# Nanobody substitutions against an Rv3235 family protein

The target is an Rv3235 family protein from Micromonosporaceae, possibly a single domain of it.

Target sequence: GASARPRRPAPQAGEPPAPPPHPAAQRFVGMCVEILNGYRPAAHLRQVTHPKHCAAVTDQLTRRTVRVRMSPSHAARQGSLVRVRRMLVSEPLPGVAELVAVLEQGTTAWAMAVRLERQTRPAPGTSTWLCTLVQVV

Starting nanobody, numbered sequentially: QVQLQESGGGLVQPGGSLRLSCAASGFTISKYYLRWYRQAPGEEREFVAFISRDDGYTNYADSVKGRFTISRDNGKNTLYLQMNSLKPEDTAVYFCVAESWQGTESWGQGTQVTVSS

All structures are models, and every statement about binding is a prediction drawn from them rather than a measurement.

## 1. Y57K/N59I/G103T

Y57K/N59I/G103T gives a large predicted loss, and the starting design remains the parent sequence. In the parent, binder Y57 lies against target R40, P41 and H44, N59 hydrogen-bonds to the target Y39 backbone, and G103 grazes target R83. The mutant cannot be placed reliably. A lysine near R40 may be repelled, and isoleucine has no hydrogen-bonding side chain, but these effects cannot be separated.

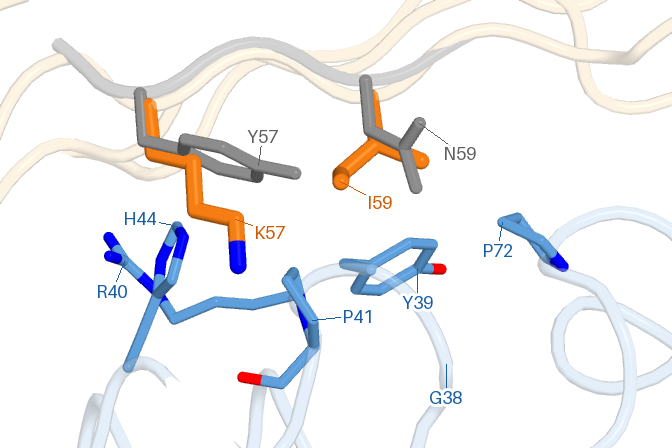
Y57K and N59I laid onto the parent pose near target Y39, R40, P41 and H44, with old side chains gray, new ones orange and target residues blue. Each close-up shows one of several predicted models, with close polar atoms joined by dashes; only those that persist from model to model count as bonds in the text.

## 2. D54Y/Q102W

With D54Y/Q102W, computed binding goes up plainly, and the mutant becomes the parent sequence. In CDR2, D54 meets only target R27, whereas Y54 extends across helical R27, G30, M31 and E34. In CDR3, Q102 skims target V84, while W102 covers P17, P20 and the V84–R86 strand and hydrogen-bonds to the P17 backbone. The pose shifts, bringing binder W101 against target P20. Both rings probably help by burying more surface.

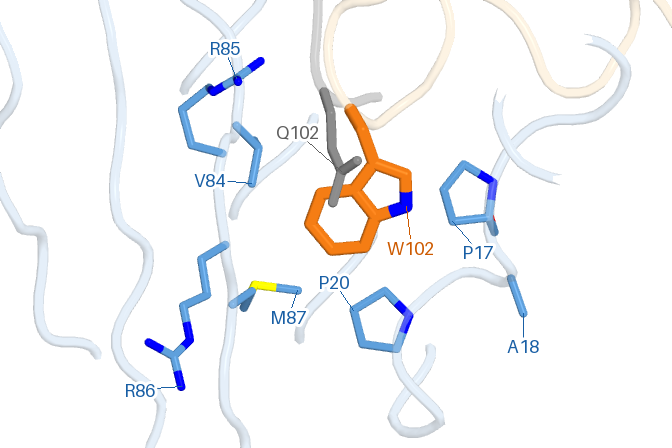
Q102W near target P17, P20 and V84–M87, with the old binder laid onto the new pose.

## 3. Y54L/Y57L

Y54L/Y57L leaves computed binding essentially unchanged, so the parent is kept. L54 holds target G30, M31 and E34 but gives up R27; L57 holds target R40 and H44 but gives up P41. Among other rearrangements, binder W101 and W102 leave target P20, and binder E99 forms a salt bridge with target R83. A medium-sized hydrophobic side chain appears adequate at both positions, although the new bridge may mask a cost.

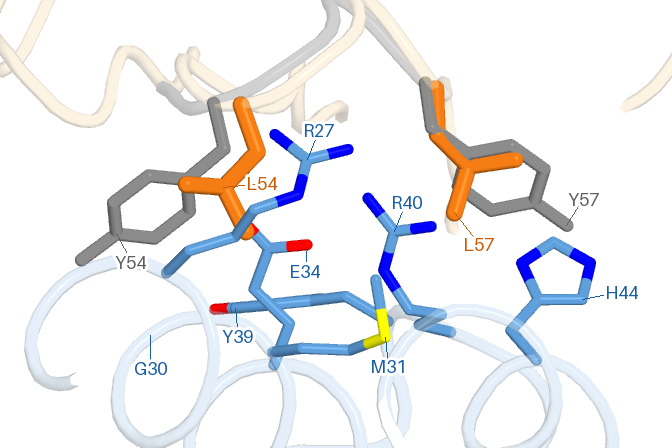
Y54L and Y57L beside target R27, G30, M31, E34, R40 and H44.

## 4. Y33E/R53G/Y57F

A plain predicted loss follows Y33E/R53G/Y57F, and the parent stays. Binder Y33 rests against target E34, so its replacement brings two carboxylates together, a likely source of repulsion. Binder R53 has little contact to lose, and F57 keeps the tyrosine's partners. The pose also moves, weakening the reach of binder N59 to target Y39 and separating W101 and W102 from target P20 and P17, respectively.

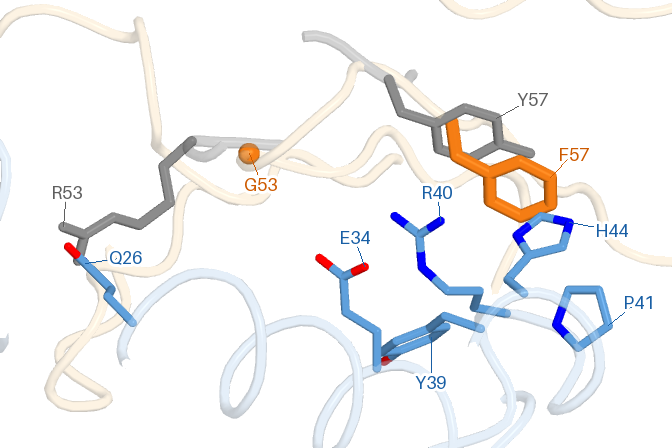
Y57F and R53G with target Q26, E34, R40, P41 and H44.

## 5. G26T/F50V/G103D

Computed binding goes down sharply for G26T/F50V/G103D, which is discarded. Binder F50 spans target E34 and Y39, but the shorter valine reaches only Y39. In the shifted pose, binder Y54 also loses E34, and the CDR3 tryptophans lose target P17 and P20. Binder position 26 makes no lasting contact, and D103 preserves the backbone hydrogen bond to target R83, leaving F50V as the likeliest, though unproven, cause.

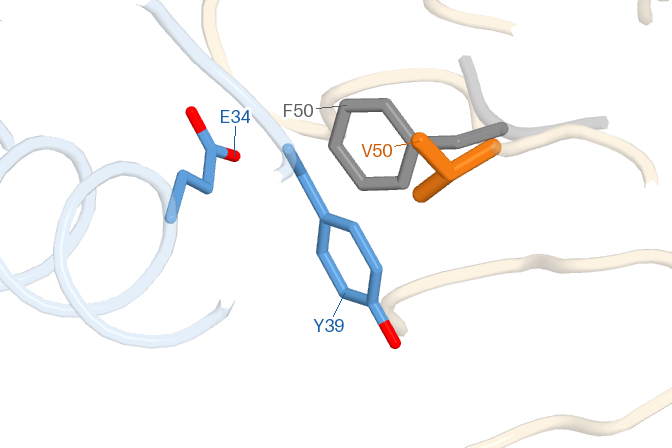
F50V next to target E34 and Y39.

## 6. Y32N/Y33W/S52G

Y32N/Y33W/S52G produces a plain predicted gain and is carried forward as the parent sequence. Where Y33 meets only target E34, W33 lies along G30, V33 and E34 in an adjusted pose and hydrogen-bonds to E34. The indole plausibly suits this helix because it combines a broad face with a hydrogen-bond donor. The gain comes despite S52G removing hydrogen bonds to target E34 and R40; Y32N gives up only a marginal contact with target P16.

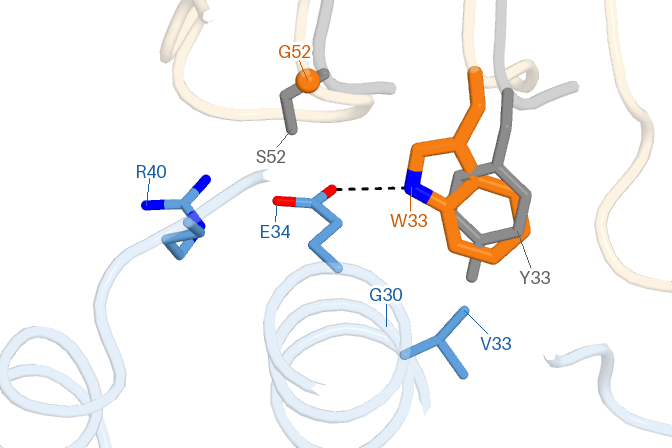
Y33W and S52G with target G30, V33, E34 and R40.

## 7. F50L/W102F

F50L/W102F incurs a large predicted loss and is not retained. Like valine, leucine at binder position 50 contacts target Y39 but misses E34. Binder W102 covers target P19, V84, R85 and R86, while F102 keeps only R86. The pose changes and binder W33 slips off target V33. Shrinking both side chains probably loosens the fit at helix and strand together.

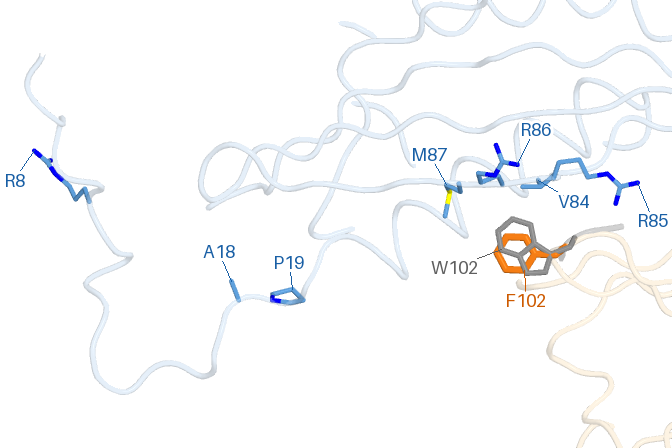
W102F near target P19 and V84–M87.

## 8. F50N/D55Q

For F50N/D55Q, computed binding goes down steeply, leaving the parent in place. Binder F50 supplies a nonpolar face to target E34 and Y39, and D55 forms a salt bridge with target R40, although it also sits near the like-charged E34. The mutant has no dependable modelled arrangement. Removing the ring, the charge or both could be responsible.

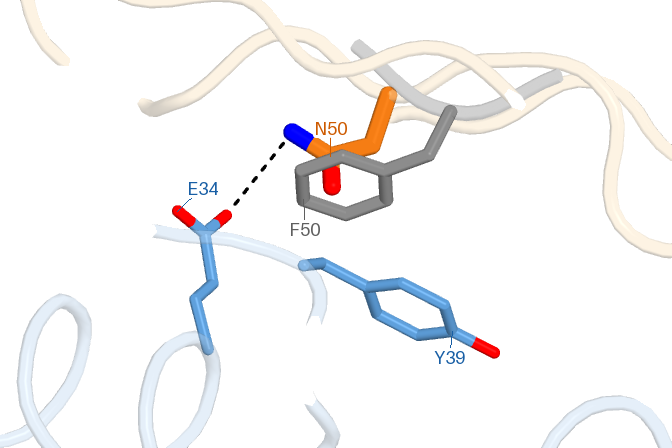
F50N with target E34 and Y39.

## 9. G52S/W101F

Computed binding goes up plainly with G52S/W101F, the new parent sequence. Restoring binder S52 recovers its hydrogen bond to target E34. F101 keeps the tryptophan's contacts with target Q26, V29, V84 and M87, losing only G30, so the smaller ring seems sufficient for this largely hydrophobic patch. Binder E99 and E105 gain salt bridges to target R83, although binder R35 also approaches that positive charge. The added polar contacts may explain the gain, but neither substitution is tested alone.

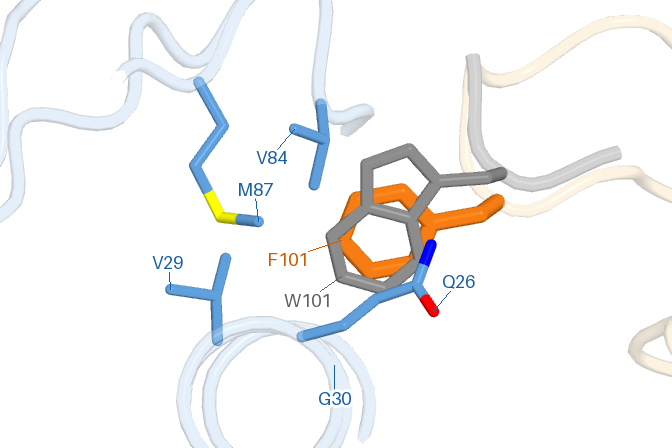
W101F among target Q26, V29, G30, V84 and M87.

## 10. Y54F/W102F

Y54F/W102F is predicted to be about neutral, and the parent is retained. F54 lacks the tyrosine's hydrogen bond to the target Q26 backbone and contacts Q26, R27 and G30, leaving M31 and E34. F102 stays on target V84–R86 but loses M87 and a backbone hydrogen bond to R85. Binder W33 leaves target V33, while S52 gains a hydrogen bond to target R40. The contacts do not fully explain this tolerance. It does point toward F50L as the main problem in mutant 7, though the parents differ.

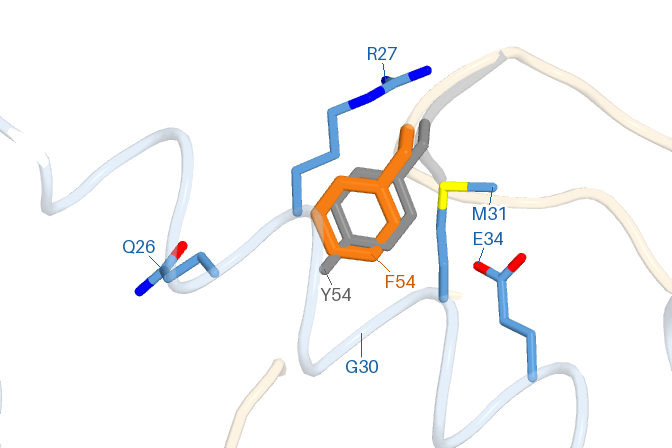
Y54F beside target Q26, R27, G30, M31 and E34.

## 11. Y57Q/F101R

A large predicted loss rules out Y57Q/F101R, for which no reliable complex emerges. In the parent, binder Y57 covers target R40, P41 and H44, and F101 occupies the patch formed by target Q26, V29, V84 and M87. Burying arginine among valines and methionine is probably costly. Glutamine also offers less nonpolar surface than the leucine tolerated at position 57, so both substitutions may contribute.

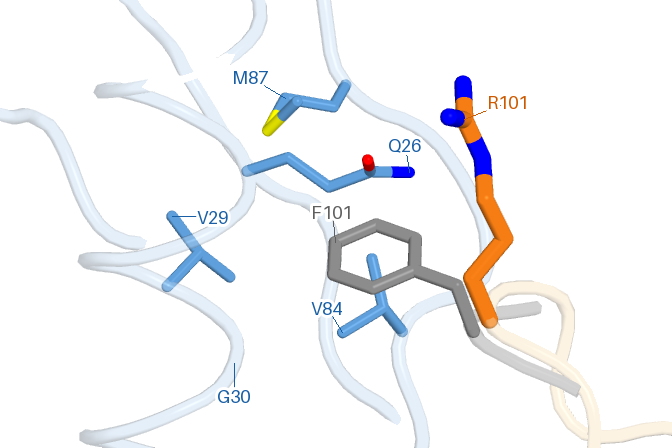
F101R laid onto the parent pose among target Q26, V29, G30, V84 and M87.

## 12. W33H/S52N/E105Q

W33H/S52N/E105Q sends computed binding far down, and the parent stands. The substitutions alter binder W33 and S52, both hydrogen-bonded to target E34, and neutralize E105, which pairs with target R83. Histidine would also cover less of target G30 and V33. The mutant's placement is too uncertain to show which interactions survive.

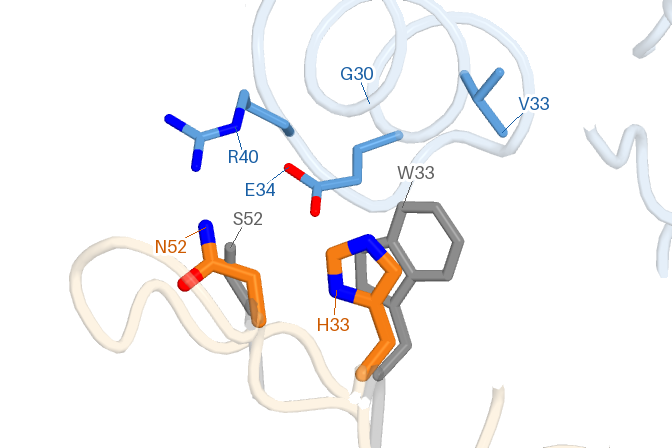
W33H and S52N near target G30, V33, E34 and R40.

## 13. F50I/E105A

The F50I/E105A mutant shows a plain predicted loss and is set aside. I50 repeats the aliphatic pattern, keeping target Y39 without reaching E34, and A105 forfeits the contact and salt bridge with target R83. Binder Y54 trades target E34 for Q26, and S52 gains a hydrogen bond to target R40, apparently too little to compensate.

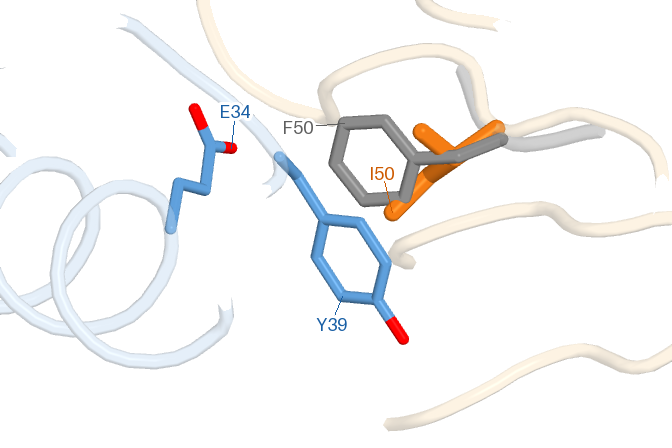
F50I beside target E34 and Y39.

## 14. R35K/F50Y/D55A

With R35K/F50Y/D55A, computed binding goes down heavily; the parent is again kept. Y50 preserves contact with target E34 and Y39 and adds a hydrogen bond to E34. K35 no longer sits close to target R83 and only brushes Y39 and L81. A55 loses the salt bridge to target R40, while binder W33 and Y54 lose target V33 and E34, respectively. New hydrogen bonds from binder S52 and Y57 do not rescue the mutant. The missing bridge is a plausible cause, consistent with mutant 8, but the extra hydroxyl at position 50 may also disturb its neighbours.

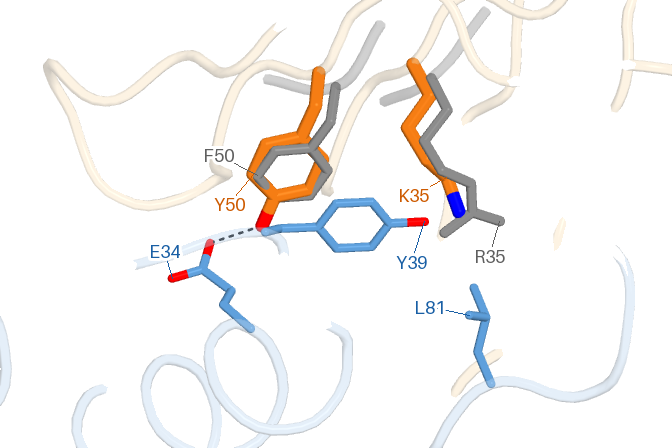
F50Y and R35K with target E34, Y39 and L81.

## 15. R35F/W102Q

R35F/W102Q yields a plain predicted loss and is not adopted. F35 removes the positive charge near target R83 and settles against target Y39, which looks favorable in itself. However, Q102 merely skims target V84, abandoning the tryptophan's coverage of V84–M87 and its backbone hydrogen bond to R85. That loss probably dominates, despite added contacts from binder S52 and Y54 to target R40 and Q26.

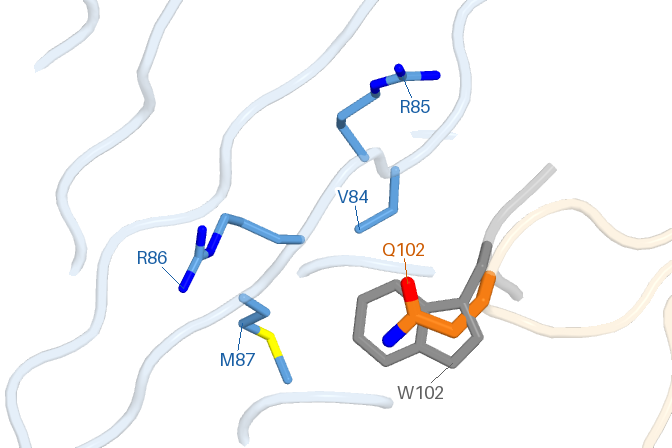
W102Q alongside target V84, R85, R86 and M87.

## Final design and interface preferences

Mutant 9 is the best design, with a confidently modelled interface and a large predicted gain over the start. Its net substitutions are Y32N/Y33W/D54Y/W101F/Q102W.

Final sequence: QVQLQESGGGLVQPGGSLRLSCAASGFTISKNWLRWYRQAPGEEREFVAFISRYDGYTNYADSVKGRFTISRDNGKNTLYLQMNSLKPEDTAVYFCVAESFWGTESWGQGTQVTVSS

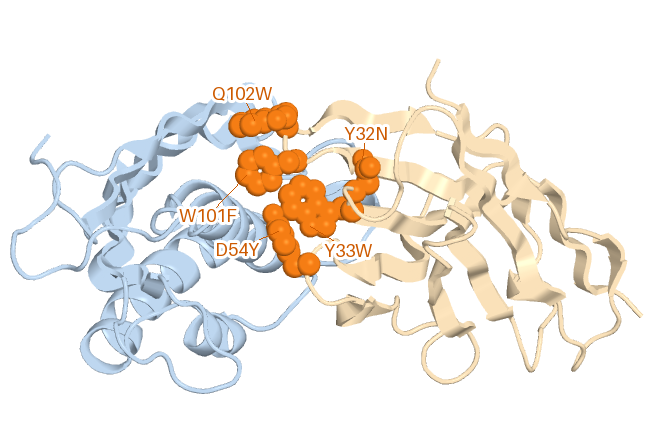
The final complex, with the target pale blue, the binder pale orange and side chains that differ from the start as orange spheres.

The predictions favor broad hydrophobic side chains across the target's Q26–E34 helix and R83–M87 strand, although all substitutions are assessed in combination. On the binder, these are tryptophan at 33 against the helix, phenylalanine at 101 between helix and strand, and an aromatic at 102 along the strand. Phenylalanine at 50 spans target E34 and Y39, and every mutant replacing it has lower computed binding. Binder positions 54 and 57 are more permissive, accepting leucine as well as tyrosine.

The favored polar contacts are hydrogen bonds from binder W33 and S52 to target E34 and from N59 to the target Y39 backbone, with salt bridges from binder D55 to target R40 and from E99 and E105 to target R83. The predictions argue against a negative charge at binder position 33, smaller side chains at 50, polar or charged replacements at 57, 101 and 102, and neutralizing D55 or E105.